# Mutating a minibinder against a Bacillus cereus group zinc-finger protein

An arginine stands out from a helix of the target, a zinc-finger domain-containing protein from the Bacillus cereus group. It offers a binder both a positive charge and a long stalk to lean against. Every structure here is a model, and every effect on binding is a prediction drawn from such models, never a measurement.

The target sequence, possibly one domain of the protein: MSARKKRIQILNLQDHYCLPCEHRTASHAYCIQNCNVGFKIHELGLALFPPENCYRQKSEKKWDSLCAKAISMKESGMEFSRIATILGCHANTIREQLKRRDLL

The starting minibinder, of 79 residues: SKKEEKEKKKIRKKALKVLKKQLKEAKKMRKSAPKGDKEAQTFYREAIEHYKEMIELVQQGKVPLPFHPFLNMLPNYNQ

Modelled complex:
């Protein structure tokens, strides 16, 4: 099933079943645990954006390497703007990644 | 009923605001991702496509569900 078909099916299920439901404002977790339609919508959503497949997990190795290079360059006296240019990314992104790793 | 249709319009307006904000953020994240990181580029391209299609479908009259998969992309994989 294509991604477009999954999006359409999610919205159609909501229109037909969830919009008139007395639990429409309930938490996501409640609907997943207590409703077959809620569970189906959740499964379709996971197929669109799997949490474990996420780019973030795979990119962490790349950012570990980039952060190590950035720290080495910074310790040699280089400015973040120059480091960003050499590493091919934005200085603000490098700062955010270093902060996440407690290296700033 | 008129009350239900008014409620649907409110939900759709709110959803469009969120979807448009997320589309803008996904485009920003794609530009910020390292140029050599094909996986990041692919992910943000898919996110952009997702939000564009959701906007189109909601504009056509679909009423969005609670947006757990759609809203939890920002800033994309903070979890």
């Amino acid at each position: 099933m294509s991604a477009r078909k999954k999006r359409i099916q999610i919205l159609n299920l909501q229109d037909h079943y969830c919009l008139p439901c007395e639990h429409r404002t309930a938490s996501h977790a409640y609907c997943i645990q207590n409703c077959n339609v809620g569970f189906k919508i959740h499964e379709l959503g996971l197929a669109l954006f799997p949490p474990e497949n996420c780019y973030r997990q795979k990119s962490e190795k790349k950012w570990d390497s980039l952060c190590a290079k950035a720290i080495s360059m910074k310790e040699s006296g280089m400015e973040f703007s120059r480091i960003a240019t050499i590493l091919g990314c934005h200085a603000n992104t490098i700062r955010e990644q270093l902060k996440r790793r407690d290296l700033l | 009923s008129k009350k239900e249709e008014k409620e649907k319009k409110k939900i759709r307006k709110k959803a469009l605001k969120v979807l448009k904000k997320q589309l803008k953020e996904a485009k920003k994240m794609r530009k910020s991702a390292p140029k050599g990181d094909k996986e990041a580029q692919t992910f943000y391209r898919e996110a952009i496509e997702h939000y564009k299609e959701m906007i189109e479908l909601v504009q056509q009259g679909k009423v969005p569900l609670p947006f757990h998969p759609f809203l939890n992309m920002l800033p994309n994989y903070n979890q």

That arginine is R7. At the outset, the binder's second helix meets it with H50, E53 and M54, while the following loop reaches the target's L11, N12, L19 and H28. Each step is compared with the incumbent, the best design so far.

## V63→T + M73→P

Gain or loss from V63→T + M73→P? A predicted gain. In the binder's loop, T63 rests on the target's L19 as valine did, and adds a hydrogen bond from its backbone to the target's D15. In the third helix, M73 had no lasting contact, whereas proline lies against the target's F49.

The binder shifts, giving up contacts with the target's Y55 and I10. Either mutation could be responsible for the gain, and both are carried forward.

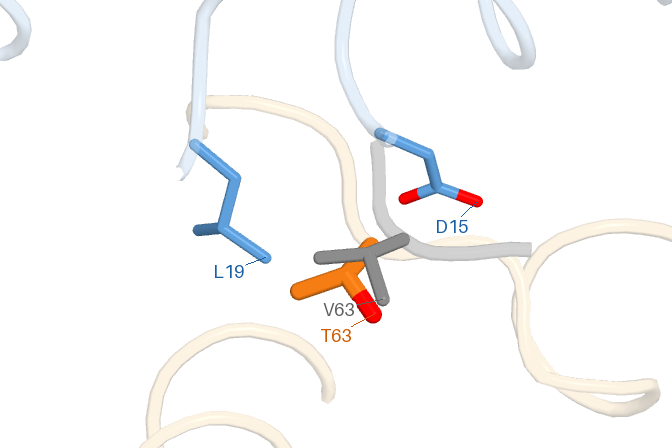
V63→T beside the target's D15 and L19, with the old side chain gray, the new one orange and target residues blue. Here and below, any dashes link polar atoms that lie close in one sampled model; the text counts only contacts that most of the models share.

## E46→Q + F70→W

Should E46→Q + F70→W be avoided? No, the pair is predicted to boost binding. On the second helix, E46 only grazed the target's R7 and F49, while glutamine settles against F49, perhaps because a neutral amide suits an aromatic neighbor.

In the loop, F70 had come to rest on the target's I41, H42 and G45, yet in the shifted pose tryptophan merely brushes F49. That does not explain a gain, and neither mutation can be credited alone. Both join the incumbent.

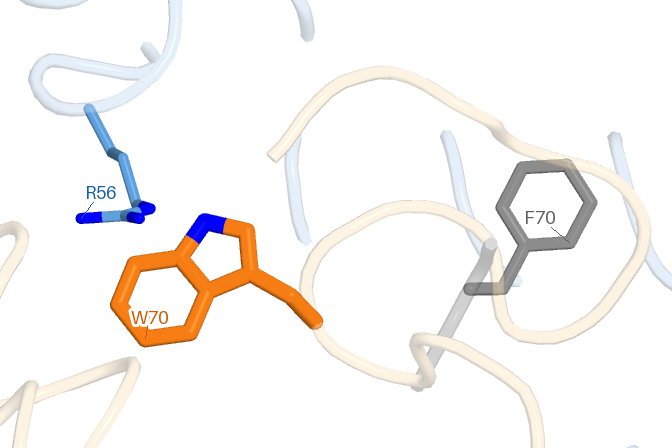
F70→W with the target's R56, the old binder laid onto the new pose.

## E39→Y + E53→D

Would E39→Y + E53→D change how the binder holds the target? Yes, it is expected to bind more weakly. On the second helix, Y39 lies against the target's Y55, which glutamate hardly reached. D53 keeps the salt bridges to the target's R4 and R7 but stops packing against R4.

The binder moves, and its F43 and L65 lose the target's Y55 and R24. Aspartate's shorter reach is a plausible cause, though the tyrosine may contribute. Neither is kept.

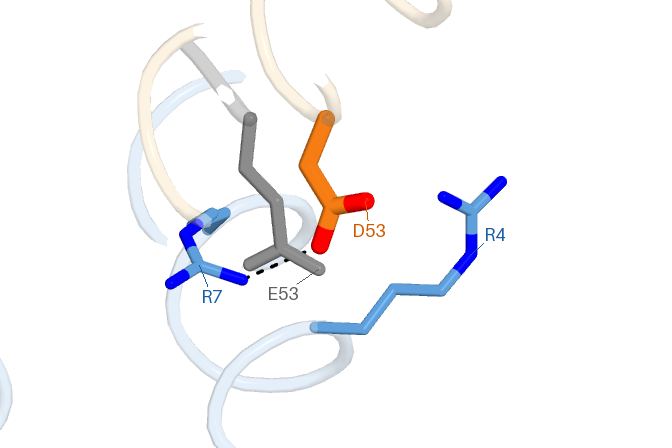
E53→D beside the target's R4 and R7.

## T63→I

Is binding diminished in the T63→I variant? Yes, greatly, by prediction. Threonine sat on the target's L19, but isoleucine leaves it and only skims L11. Its loop neighbors P64 and L65 come away from the target's L11 and R24, and the binder's F43 leaves Y55. A larger, wholly nonpolar side chain appears to unseat this loop, so threonine stays.

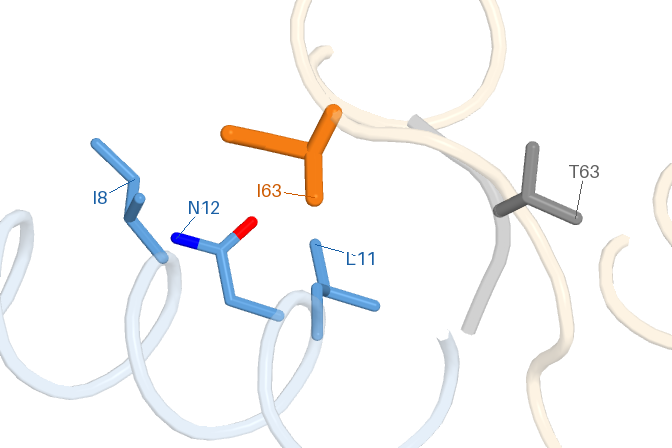
T63→I with the target's I8, L11 and N12, the old binder laid onto the new pose.

## E39→R

Would you expect E39→R to destabilise the complex? No, its computed stability stays about the same. Glutamate scarcely met the target's Y55, while arginine, in a shifted pose, hydrogen-bonds to the backbone of the target's E52 and C54. Such bonds may only replace ones to water, which would explain why they buy nothing. The incumbent stands.

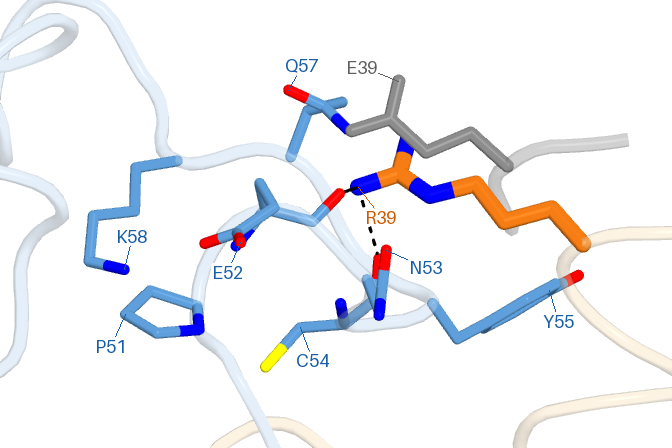
E39→R beside the target's P51 through Y55, Q57 and K58.

## F43→M

Would F43→M hurt the binder's grip? Yes, the model has it weakening. From the second helix, F43 packs against the target's F49 and Y55. Methionine keeps Y55 but exchanges F49 for N53, and the binder's F67 slips off the target's H28. A flexible chain probably fits the aromatic F49 less well than a flat ring does. Phenylalanine is retained.

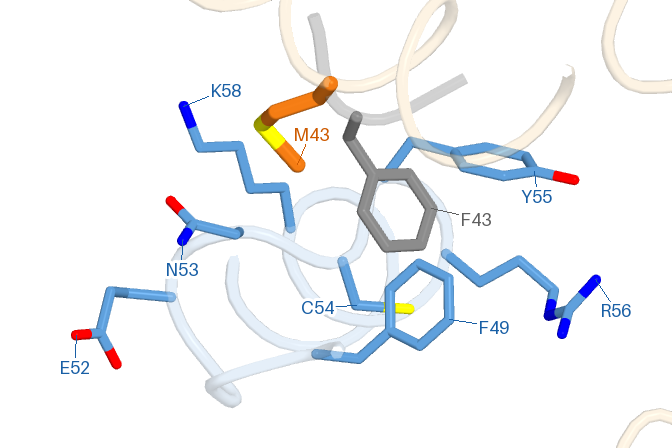
F43→M with the target's F49, E52 through R56, and K58.

## K8→S + L57→A

Gain or loss from K8→S + L57→A? A large predicted loss. K8, on the first helix, leaned on the target's L19, and L57, on the second, covered R7, I8 and L11. Serine and alanine make only glancing contact, with L19 and L11 respectively.

As the pose shifts, the binder's L65 loses the target's R24, and a new salt bridge from its D37 to the target's K62 does not compensate. Lost nonpolar contact is the likely cost, though its division between the two sites is unknown. The pair is dropped.

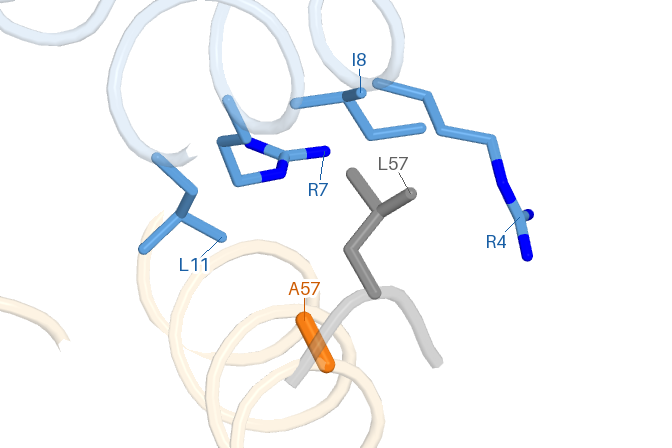
L57→A beside the target's R4, R7, I8 and L11.

## E53→S

Should E53→S be avoided? Yes, predicted binding drops sharply. Glutamate both lies along the target's R4 and R7 and pairs with their charges, while short, neutral serine hardly reaches either. The binder shifts, its F43 and F67 leaving the target's Y55 and H28. This lone mutation shows that position 53 matters, probably for charge and reach together. Glutamate stays.

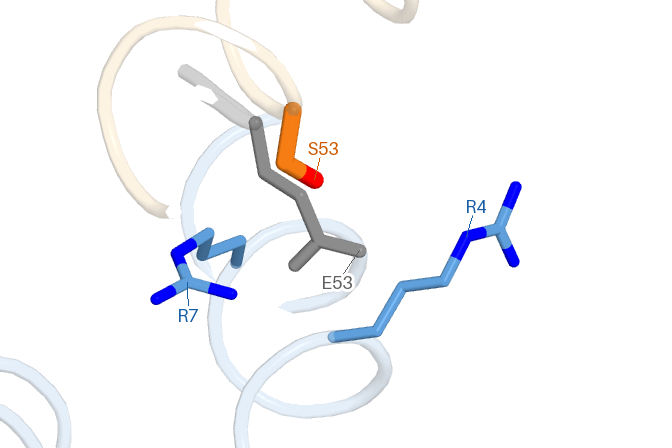
E53→S beside the target's R4 and R7.

## L57→Y + L74→V

Would L57→Y + L74→V make any difference? Yes, binding is predicted to be far weaker, and the variant cannot be placed reliably on the target. L57 fitted against the target's R7, I8 and L11, while L74, in the third helix, had no lasting contact. Crowding by tyrosine is the natural suspect, but valine could also disturb the binder's own helix. Both are discarded.

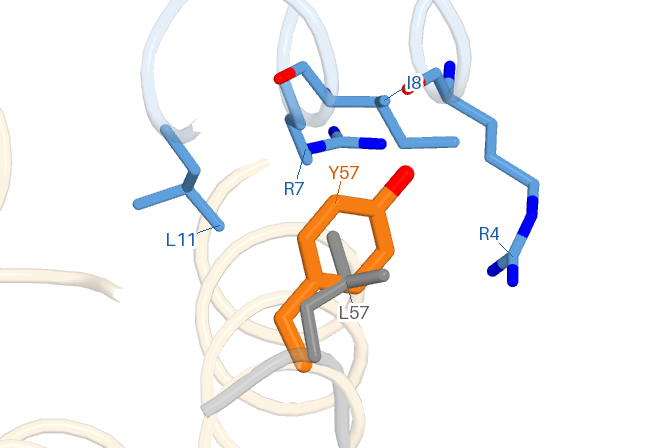
L57→Y with the target's R4, R7, I8 and L11, the variant laid onto the earlier design's pose.

## K62→Y

Is binding diminished by K62→Y in the binder's loop? No, it is predicted to be enhanced. Lysine lay on the target's L11 and hydrogen-bonded to N12, while tyrosine keeps only L11. The pose shifts, and the binder's F43 and F67 lose the target's Y55 and H28.

Those changes do not explain the improvement, although a ring may cover leucine better than lysine can. The same two distant contacts vanished with E53→S, so losing them says little in itself. This variant becomes the incumbent.

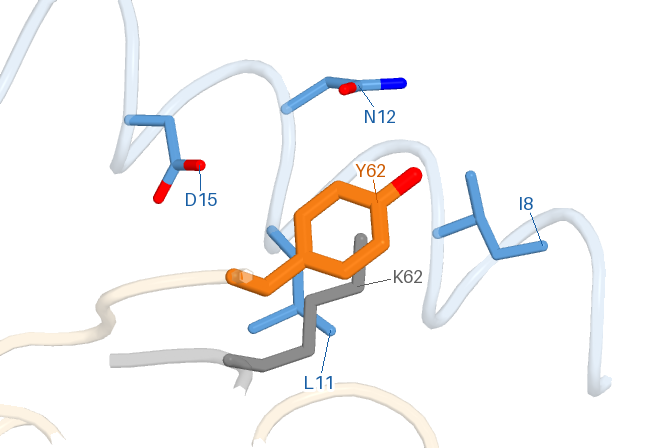
K62→Y beside the target's I8, L11, N12 and D15.

## T63→V

Would you expect T63→V to destabilise the complex? Yes, the models suggest it does. Valine, the starting residue, still rests on the target's L19, but the backbone hydrogen bond to D15 disappears, and the binder's P64 leaves the target's L11.

Valine and threonine are nearly the same shape, so the hydroxyl probably helps set the loop's position. That would also fit the result with isoleucine. Threonine remains.

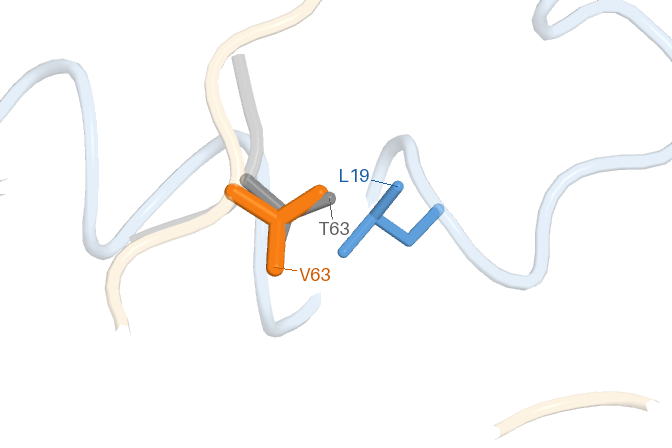
T63→V with the target's L19, the old binder laid onto the new pose.

## E49→Q

Would E49→Q hurt the binder's grip? No, predicted binding holds steady. On the binder's second helix, E49 forms a salt bridge with the target's R7, which glutamine only grazes after the pose shifts. With the binder's E53 already pairing with that arginine, another acid may be redundant. The incumbent is unchanged.

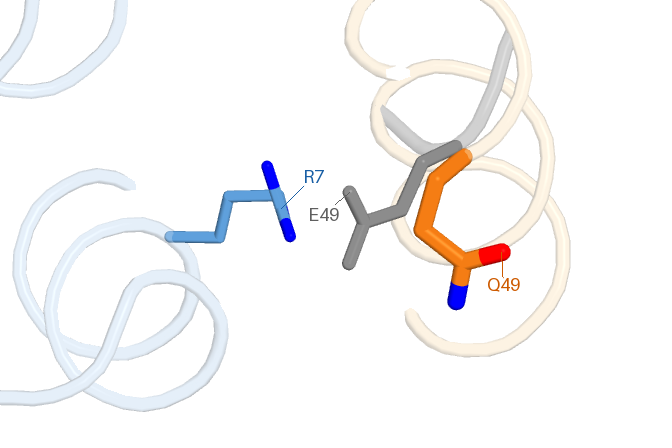
E49→Q beside the target's R7.

## H50→D + Q79→Y

Gain or loss from H50→D + Q79→Y? A heavy loss, by prediction. H50, on the second helix, hydrogen-bonds to the target's R7 and packs against both R7 and F49. Aspartate forms a salt bridge with R7 but abandons F49. At the binder's tip, tyrosine loses the backbone hydrogen bonds that Q79 made to the target's K58 and K62.

The shifted binder gains polar contacts with the target's D15, R24 and T93, but its F43, E53 and T63 give up packing on F49, packing on R7 and the bond to D15, respectively. New salt bridges apparently cannot replace the original fit. Neither mutation is kept.

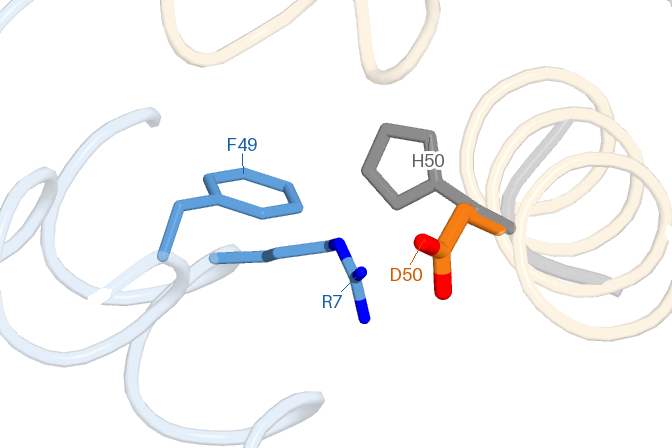
H50→D with the target's R7 and F49, the old binder laid onto the new pose.

## M54→E + L65→M

Should M54→E + L65→M be avoided? Yes, predicted binding collapses, and no trustworthy pose emerges. M54, on the second helix, lay against the target's R7 and L11. In the loop, L65 rested on the target's C18 and R24, with its backbone bonded to Q14. Burying a charge against L11 looks costlier than exchanging leucine for methionine, but the two effects cannot be separated. The incumbent stands.

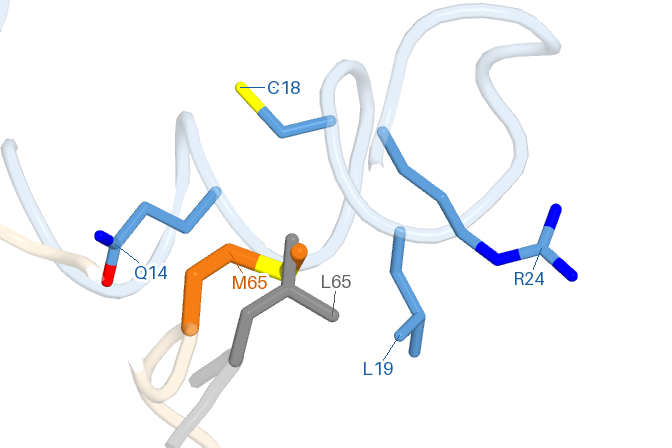
L65→M beside the target's Q14, C18, L19 and R24.

## E39→S + Q79→E

Would E39→S + Q79→E alter binding? No, the prediction is essentially the same. In the incumbent, E39 forms a salt bridge with the target's R56, and the backbone of Q79 bonds to the target's K58 and K62. Neither replacement keeps a lasting contact, so these interactions seem dispensable.

That points toward H50→D as the source of the earlier loss, although tyrosine at 79 was never tested alone. Nothing is carried forward.

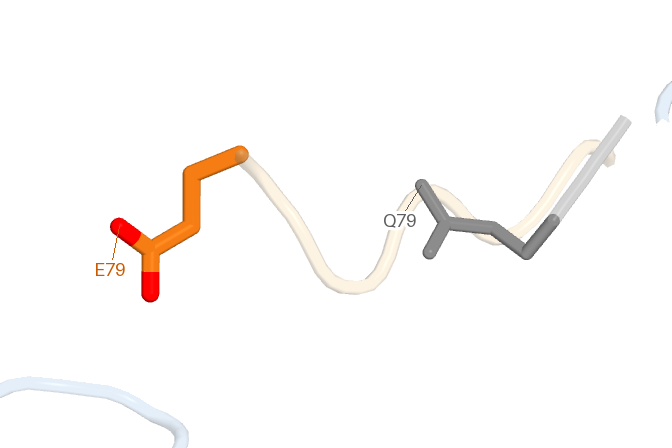
Q79→E, the old binder laid onto the new pose, with no target residue near enough to draw.

## F67→D + P73→I

Is binding diminished in the F67→D + P73→I variant? No, it is modelled as about equal. In the loop, F67 only brushed the target's H28, while D67 bonds to it through the backbone. Isoleucine lies on the target's F49 as proline did, and the binder's L65 picks up L19. Both positions seem tolerant, unless their effects cancel. The pair is not adopted.

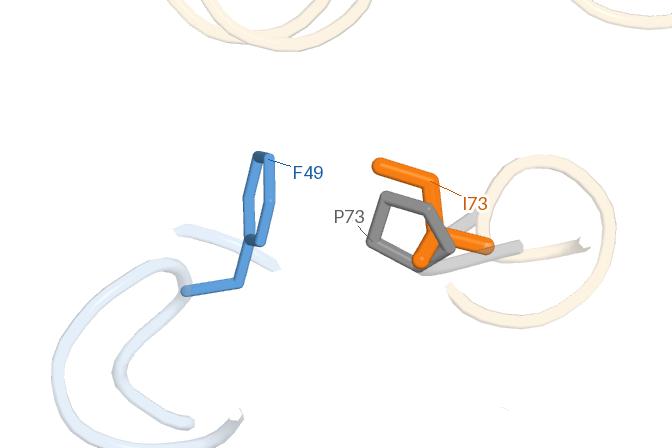
P73→I beside the target's F49.

## P73→Y

Would you expect P73→Y to destabilise the complex? No, predicted stability is about unchanged. Tyrosine also packs against the target's F49, while the binder's F43 and L65 add contacts with C54 and L19. Proline, isoleucine and tyrosine all reach F49, which suggests that this position needs no particular shape. Proline stays.

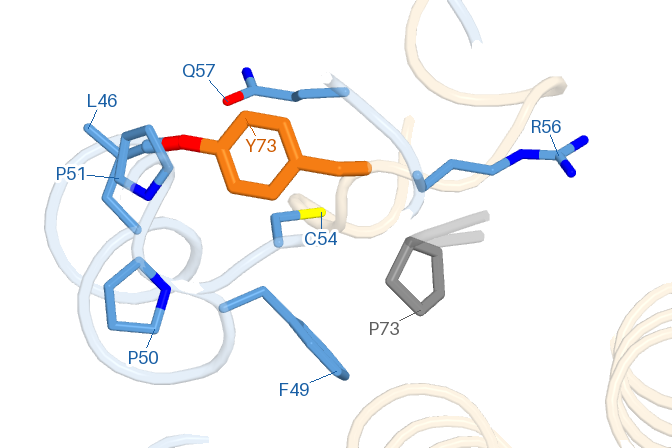
P73→Y with the target's L46, F49, P50, P51, C54, R56 and Q57, the old binder laid onto the new pose.

## E53→M + Y77→H

Would E53→M + Y77→H hurt the binder's grip? Yes, severely, by prediction, and the modelled pose becomes unreliable. Methionine has roughly glutamate's length but cannot form its salt bridges with the target's R4 and R7. Y77, in the third helix, only skimmed the target's R56 and K58. Given the result with serine, the lost charge is the likelier cause, though histidine cannot be cleared. Both are dropped.

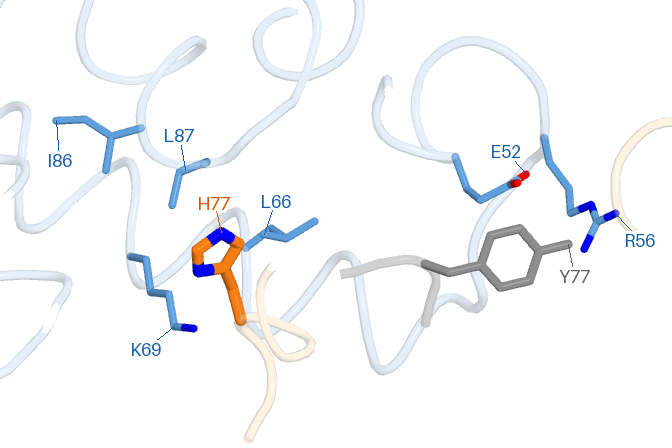
Y77→H with the target's E52, R56, L66, K69, I86 and L87, the variant laid onto the earlier design's pose.

## The resulting design

The best design carries E46→Q + K62→Y + V63→T + F70→W + M73→P. It is predicted to bind far better than the starting minibinder, through a confidently modelled interface in which W70 now lies against the target's I41, H42, G45 and L46.

Its sequence: SKKEEKEKKKIRKKALKVLKKQLKEAKKMRKSAPKGDKEAQTFYRQAIEHYKEMIELVQQGYTPLPFHPWLNPLPNYNQ

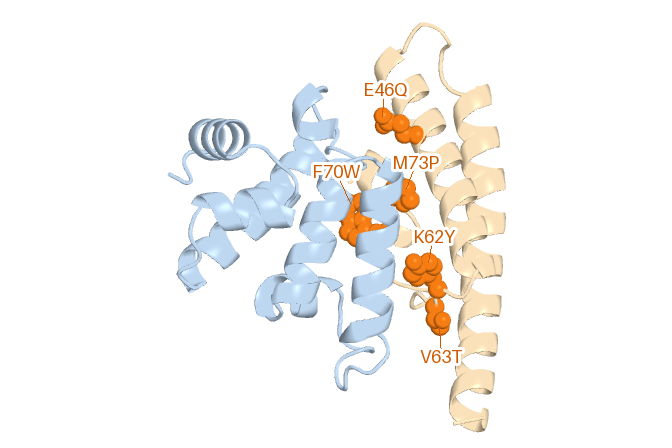
The whole final complex, with the target pale blue, the binder pale orange and side chains that differ from the start as orange spheres.

## What this target wants

The predictions favor a long acidic side chain at binder position 53, facing the target's R4 and R7. Around it, they favor H50 between the target's R7 and F49, an aromatic F43 against F49, and nonpolar M54 and L57 over the target's L11. The evidence for positions 50, 54 and 57 comes only from paired mutations.

In the binder's loop, they favor tyrosine at 62 against the target's L11, and threonine at 63 beside D15 and L19. Positions 39, 49, 67, 73 and 79 each accept at least one substitution with little predicted effect.

The models argue against removing the charge at 53, replacing the ring at 43 with methionine, or making 63 wholly nonpolar. More tentatively, they discourage resizing 57 or placing acids at 50 and 54. An added hydrogen bond or salt bridge is no assurance of better predicted binding, especially when it displaces the packing around the target's R7, L11 and F49.